# Mutating a nanobody against fluorescence recovery protein

A helical phenylalanine, flanked by a histidine and a glutamate, marks this site on the fluorescence recovery protein from Pseudomonadota. A second helix and a tyrosine-rich loop complete the surface. All structures and binding effects described here are computed, and only experiments could confirm them.

Target sequence: MHDLKWSAAEKKLAHHVFEAALTTELAEIMADFKARAAAITQPQEIWPLQEYLARKQREIDRKYDYRYSQLLFVFGQLIREERVQEAQLAGLSEEKLGYIRRSASL

Starting nanobody: QVQLVESGGGLVQAGGSLRLSCAASGSTSFIYLMGWYRQAPGKERELVAAIEIGDDSTYYADSVKGRFTISRDNAKNTVYLQMNSLKPEDTAVYYCAAKKFGVPGDYWGQGTQVTVSS

Folding the sequences together gives this model.
């Protein structure tokens, strides 16, 4: 799995699906941040909000690992989270899709 | 914002070598491509070499294949351009560039001058 080869077409598909999922999740975090910022009323409440953003940044950086050796696990997690559907990845080889399905069932 | 800072440029004799470095700082998450462009006086900026962050796949302009090597370290926010067998026509300002997911434009460094004398 770690040494699977990715064709140019597969890289383009992976890039598109990965970027769409990342962009959507970041938009969700931005919306939640705006709601939280609007709800605070005291100056000291900014520090928990800073911690919220730091935690979200770490979560995003850990989940969205764009190393091709890790990308099958990334897509598996995104399918588990219903952020990606297997149909969106149909251009990947059947071997890669098999790994993604197994990762998604964890 | 991503800041890119180039170093390693200078004056070198034809046939010589130089190594350029580009350090990325700031919001560097999700950079997926880094590379080098160059612009000689009176010419358009041209791609020299690029490296994909995902698997270190490399791309080179035909004019530099076999002479230049792009690489990056395991810390991954720095790319290098090893320039061997330099020719006077390699004289240019060399710019580091980066592409980041979700950002439609490129990030650019300020450039570093490479001058190859005969």
């Amino acid at each position: 799995m770690h040494d699977l080869k990715w064709s140019a077409a597969e890289k383009k598909l992976a890039h598109h699906v990965f970027e769409a999922a990342l962009t959507t999740e970041l938009a969700e975090i931005m919306a939640d941040f705006k709601a939280r910022a609007a709800a605070i009323t005291q100056p000291q409440e900014i520090w928990p909000l800073q911690e919220y953003l730091a935690r979200k940044q770490r979560e995003i950086d850990r989940k969205y690992d764009y190393r091709y050796s890790q990308l099958l696990f990334v897509f598996g997690q995104l399918i588990r989270e219903e952020r990606v559907q297997e149909a969106q990845l149909a251009g990947l080889s059947e071997e890669k899709l098999g790994y993604i399905r197994r990762s998604a069932s964890l | 914002q991503v800041q890119l800072v180039e170093s390693g440029g200078g004056l070198v004799q034809a046939g010589g070598s130089l190594r350029l470095s580009c350090a990325a700082s700031g919001s560097t998450s999700f950079i997926y491509l880094m590379g080098w462009y160059r612009q000689a006086p009176g010419k358009e900026r041209e791609l020299v070499a690029a490296i994909e962050i995902g698997d270190d796949s490399t791309y080179y302009a035909d004019s530099v294949k076999g002479r230049f090597t792009i690489s990056r370290d395991n810390a991954k926010n720095t790319v290098y351009l090893q320039m061997n067998s330099l020719k006077p026509e390699d004289t240019a300002v060399y710019y580091c560039a980066a592409k980041k997911f979700g950002v439609p434009g490129d990030y650019w460094g300020q450039g570093t001058q490479v001058t190859v004398s005969s």

Numbering is sequential along each chain and follows no antibody scheme. In the binder's CDR1, S29 hydrogen-bonds to target D61, F30 lies against L22, I60 and Y64, and Y32 rests on H15. In CDR2, E52 and D55 form salt bridges with target K11, S57 hydrogen-bonds to it, and G54 and D55 meet Y68. In CDR3, F101 contacts target F18, the phenylalanine above, along with H15, E19 and Y66, while the G102 backbone hydrogen-bonds to E19.

Mutations are always in the binder. Each variant is built on and compared with the current lead, initially the starting nanobody.

## G54L/F101Q

With G54L/F101Q, computed binding goes down sharply. No reliable binding mode emerges, so the new contacts are unknown. Leucine adds bulk where G54 pairs its backbone with target Y68, and glutamine puts a polar amide against target F18 and Y66. Either could be responsible.

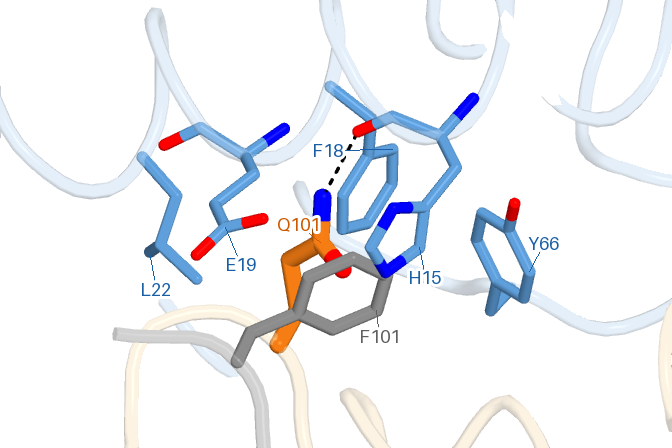
F101Q beside target H15, F18, E19, L22 and Y66, with the old side chain gray, the new one orange and target residues blue. Dashes in these pictures mark polar contacts in a single prediction; the text follows the consensus of the predictions, so the two can differ.

## F101M/G102L

F101M/G102L is predicted to be neutral. M101 touches the same target residues as phenylalanine, suggesting that a flexible nonpolar chain can fit there. L102 keeps the backbone hydrogen bond to target E19 and adds packing against E19 and L22, while binder F30 gains contact with target F18. Gains and losses may cancel, and the current lead stays.

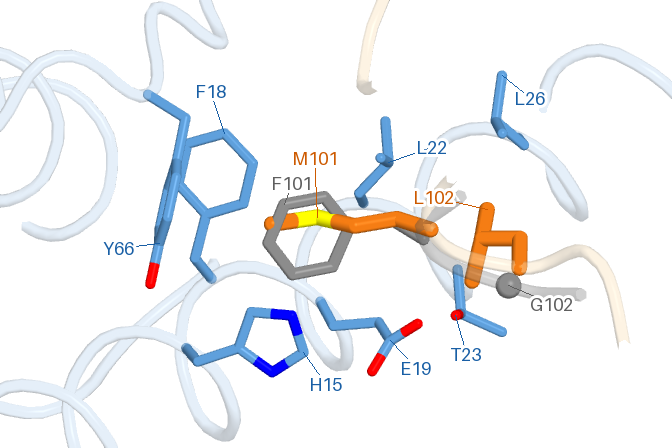
F101M/G102L with target H15, F18, E19, L22, T23, L26 and Y66.

## F101I/G102N

Predicted affinity falls for F101I/G102N, and the complex is too uncertain to assign contacts. Isoleucine is nonpolar but branches near the backbone, so it may cover target F18 and Y66 poorly. Asparagine brings a polar group near target L22.

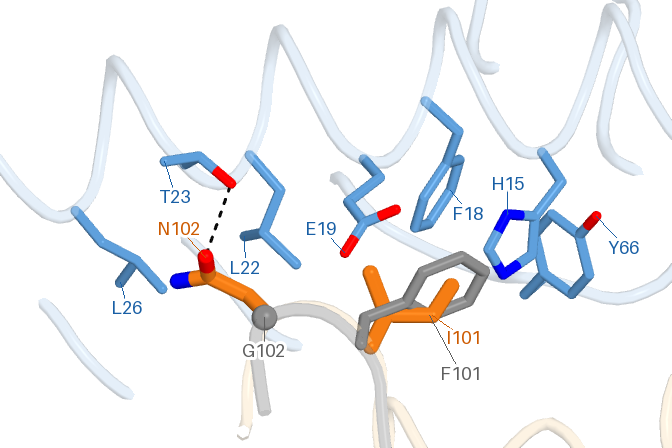
F101I/G102N with target H15, F18, E19, L22, T23, L26 and Y66.

## G54V/G102R

G54V/G102R is predicted to be strongly deleterious, leaving no dependable pose. Both glycines hydrogen-bond to the target through their backbones, and larger residues could disturb that close approach. Any attraction between arginine and target E19 appears insufficient to rescue the pair.

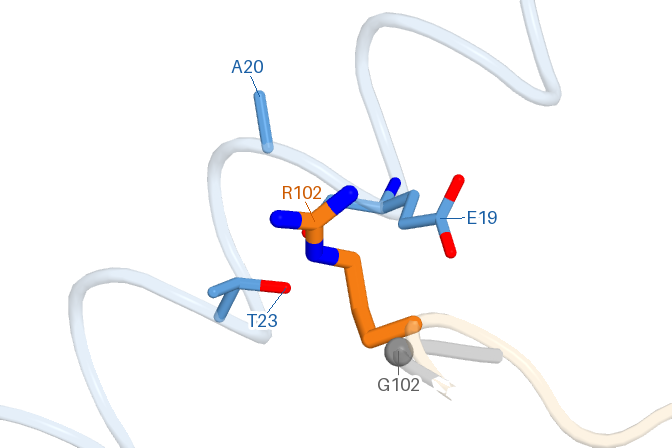
G102R near target E19, A20 and T23, with the variant laid onto the earlier design's pose.

## S29F/G54S

Computed binding drops steeply with S29F/G54S, and the nanobody's placement becomes uncertain. Phenylalanine lacks the hydroxyl with which S29 can hydrogen-bond to target D61. Serine is a modest addition beside target Y68, but its effect cannot be separated from that loss.

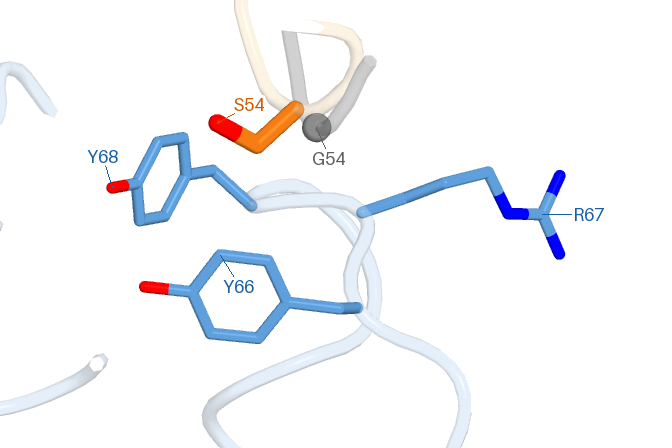
G54S beside target Y66, R67 and Y68.

## F30Y/S57Y

For F30Y/S57Y, predicted affinity falls a long way, with no well-defined complex. Tyrosine at 30 introduces a hydroxyl into the largely nonpolar patch of target L22, I60 and Y64. At 57, it replaces a small hydrogen-bonding partner of target K11 with a ring that may not fit.

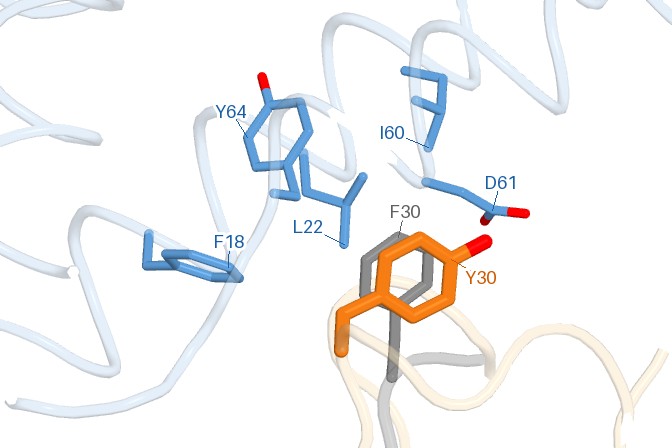
F30Y with target F18, L22, I60, D61 and Y64.

## F30L/F101N

F30L/F101N sends computed binding far down. The new contacts cannot be read reliably, but both binder rings that lie across the target's hydrophobic surface are gone. Leucine offers less area to target I60 and Y64, and asparagine is short and polar for the space beside target F18.

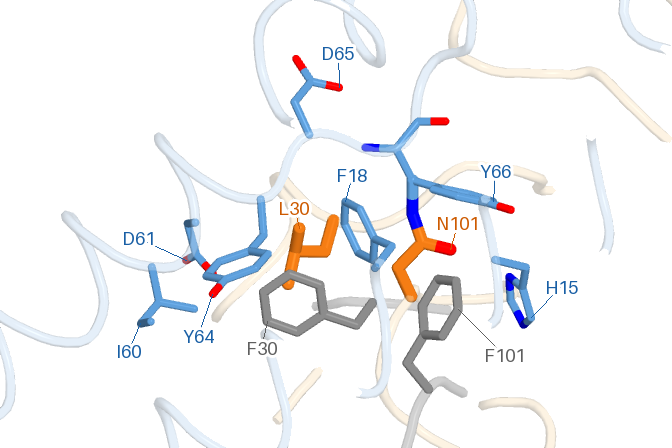
F30L/F101N with target H15, F18, I60, D61, Y64, D65 and Y66.

## S29R/D55E

The S29R/D55E variant is predicted to be highly deleterious and has no trustworthy docked arrangement. The charges look suitable, with arginine near target D61 and glutamate near target K11. Both side chains are longer than those they replace, however, so reach may matter as well as charge.

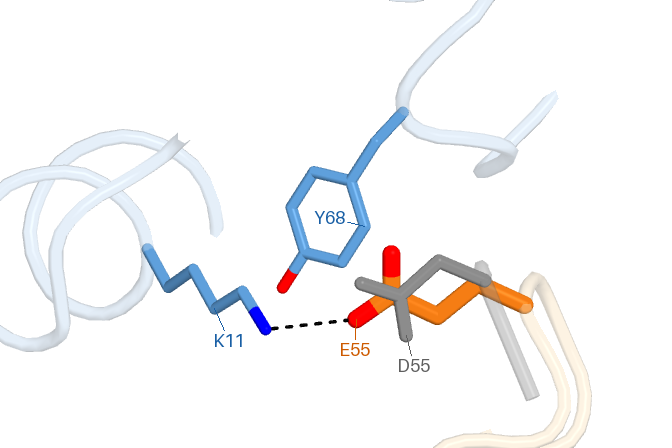
D55E beside target K11 and Y68.

## G54A/G102A

Predicted affinity rises with G54A/G102A. A54 gives up the backbone hydrogen bond to target Y68 and instead nestles against Y66 and Y68. A102 retains its backbone bond to target E19 and adds contact with L22 and T23. Binder E52 and S57 lose their interactions with target K11.

The methyl groups plausibly fill small gaps and stiffen the loops enough to outweigh these losses, though neither alanine is tested alone. This variant becomes the current lead.

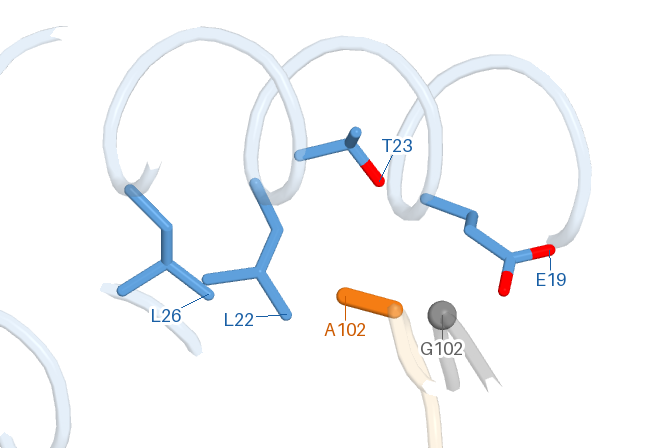
G102A with target E19, L22, T23 and L26.

## F30L/F101Q

On the alanine-bearing lead, F30L/F101Q lowers predicted affinity severely and yields no credible pose. As with F30L/F101N, one ring shrinks to leucine and the other becomes an amide. Glutamine's extra length apparently cannot replace nonpolar packing on target F18 and Y66, although F30L may share the blame.

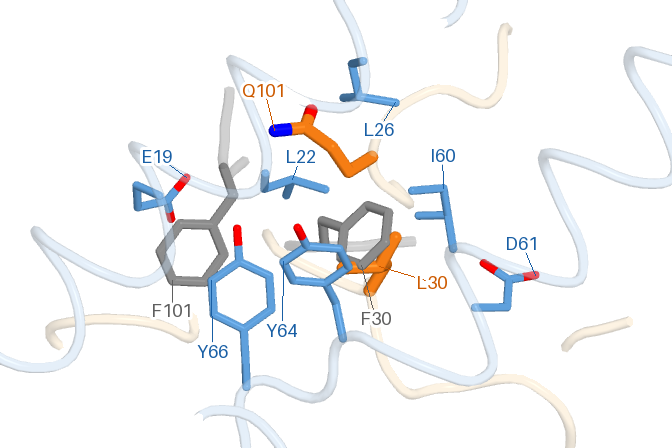
F30L/F101Q with target E19, L22, L26, I60, D61, Y64 and Y66.

## L33E/I53F

L33E/I53F is predicted to be beneficial. Neither position, in CDR1 and CDR2 respectively, touches the target consistently before or after mutation, so contacts do not explain the gain. An effect on the shape of the neighboring binding loops is possible. Both mutations join the alanines in the current lead.

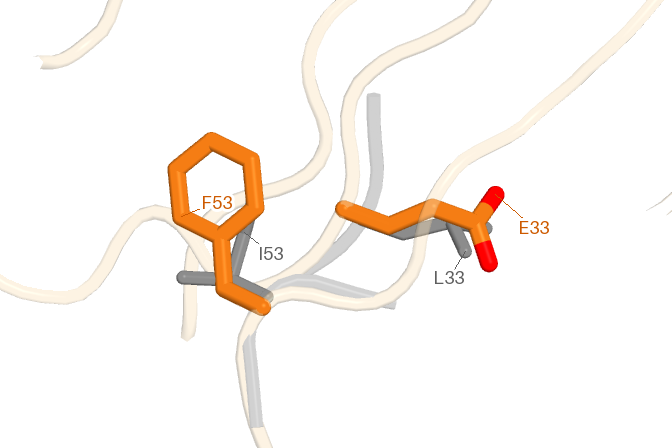
L33E/I53F, with no target residue close enough to be drawn.

## D55E/F101V

Computed binding goes down heavily for D55E/F101V, and the interface can no longer be placed with confidence. Glutamate may shift the carboxylate that D55 presents to target K11. Valine is probably too short to span target H15, F18, E19 and Y66 as F101 does.

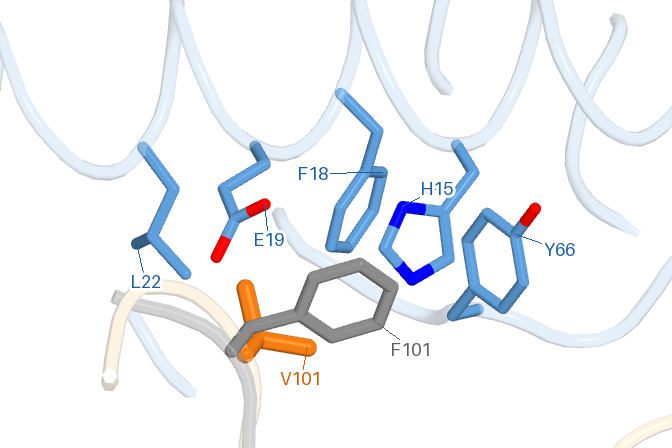
F101V near target H15, F18, E19, L22 and Y66, with the variant laid onto the earlier design's pose.

## K100R/F101P

K100R/F101P brings a large fall in predicted affinity, without a settled binding mode. Binder K100 only grazes target E19, and arginine preserves its charge. Proline seems the likelier cause, since it removes the aromatic contact with target F18 and constrains the CDR3 backbone, but the pair does not isolate it.

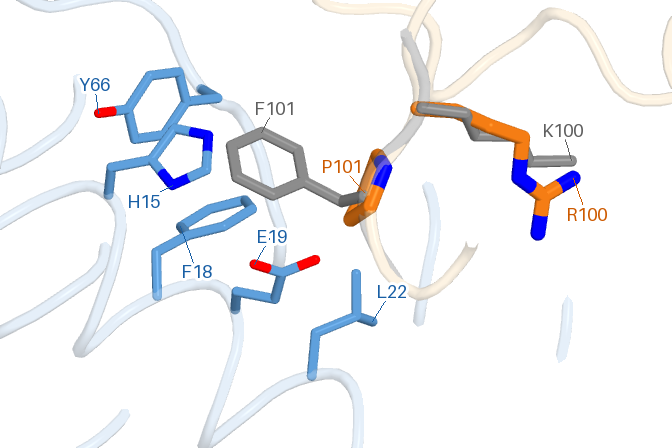
K100R/F101P near target H15, F18, E19, L22 and Y66, with the variant laid onto the earlier design's pose.

## Y32H/K100R

With Y32H/K100R, computed binding goes down. Y32 rests against target H15, whereas the smaller histidine hardly reaches it. R100 also loses the faint contact that lysine makes with target E19. Both changes loosen the fit along this helix, which may account for the decline.

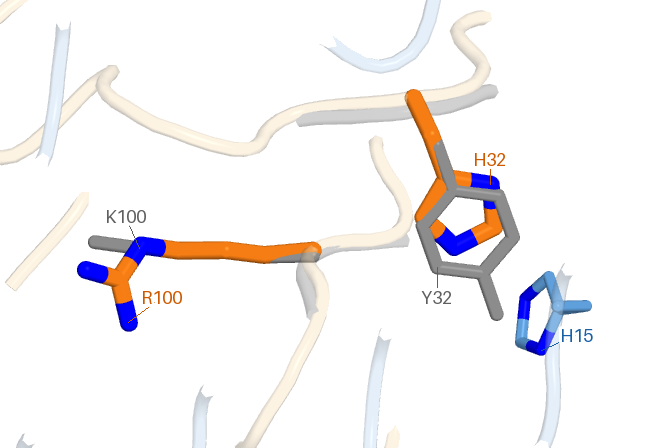
Y32H/K100R with target H15.

## S29I/D55Y

S29I/D55Y is predicted to be very deleterious, and its pose is unresolved. Isoleucine cannot make a side-chain hydrogen bond to target D61, and tyrosine cannot form a salt bridge with target K11. The variant thus gives up polar anchors at both ends of the site.

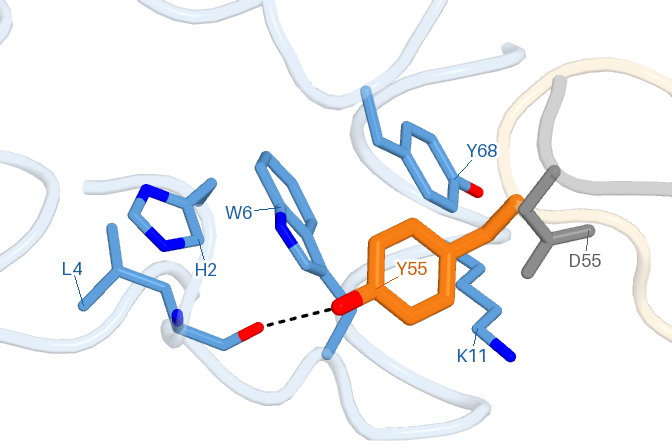
D55Y with target H2, L4, W6, K11 and Y68.

## S29Y/F101Y

Predicted affinity falls sharply for S29Y/F101Y, again without a reliable complex. Position 101 stays aromatic, but its new hydroxyl may be hard to accommodate near target F18. Tyrosine at 29 holds its hydroxyl much farther out than serine, perhaps overshooting target D61.

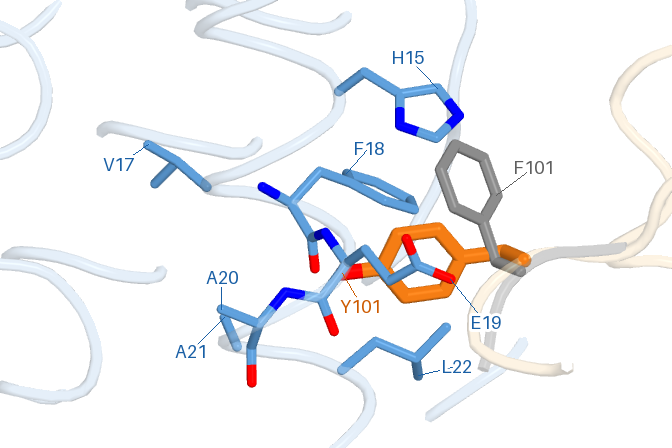
F101Y near target H15, V17, F18, E19, A20, A21 and L22, with the variant laid onto the earlier design's pose.

## A54F/F101L

A54F/F101L drives computed binding far down. F54 extends beyond target Y66 and Y68 to W6, K11, R67 and L71, and restores the backbone hydrogen bond to Y68. L101 keeps the same partners as phenylalanine. Binder Y32 gains contact with target Y66 and S57 regains its bond to K11, while F30 loses a contact with target D61 present in the current lead.

This broader interface does not explain the loss. Crowding at 54 or a looser fit at 101 is possible, and the current lead is retained.

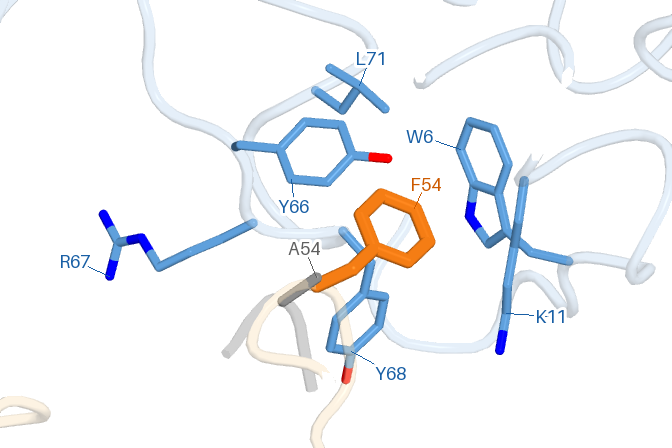
A54F with target W6, K11, Y66, R67, Y68 and L71.

## The resulting design

The best design carries L33E/I53F/G54A/G102A. Its predicted affinity is far above that of the starting nanobody, and its interface is modelled with confidence.

Final sequence: QVQLVESGGGLVQAGGSLRLSCAASGSTSFIYEMGWYRQAPGKERELVAAIEFADDSTYYADSVKGRFTISRDNAKNTVYLQMNSLKPEDTAVYYCAAKKFAVPGDYWGQGTQVTVSS

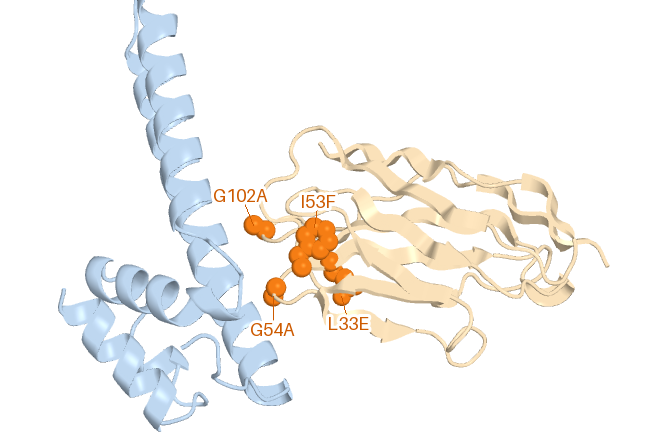
The whole final complex, with the target pale blue, the binder pale orange and the side chains that differ from the start as orange spheres.

## What the target wants from a binder

The predictions favor phenylalanine at binder position 30, against target L22, I60, D61 and Y64, and at 101, against target H15, F18, E19 and Y66. Methionine at 101 is tolerated alongside G102L. Tyrosine at 32 suits target H15. Short polar side chains are preferred at the edges: S29 for the hydrogen bond to target D61, and D55 for the salt bridge to K11 and packing on Y68.

Alanine is favored at 54, against target Y66 and Y68, and at 102, where it touches L22 and keeps the backbone bond to E19. The E33/F53 pair improves computed binding without steady target contact.

The predictions argue against anything larger than alanine at 54, longer side chains at 29 and 55, replacing F30, and polar, branched or proline residues at 101. Because every variant pairs two mutations, these preferences remain inferences about individual positions.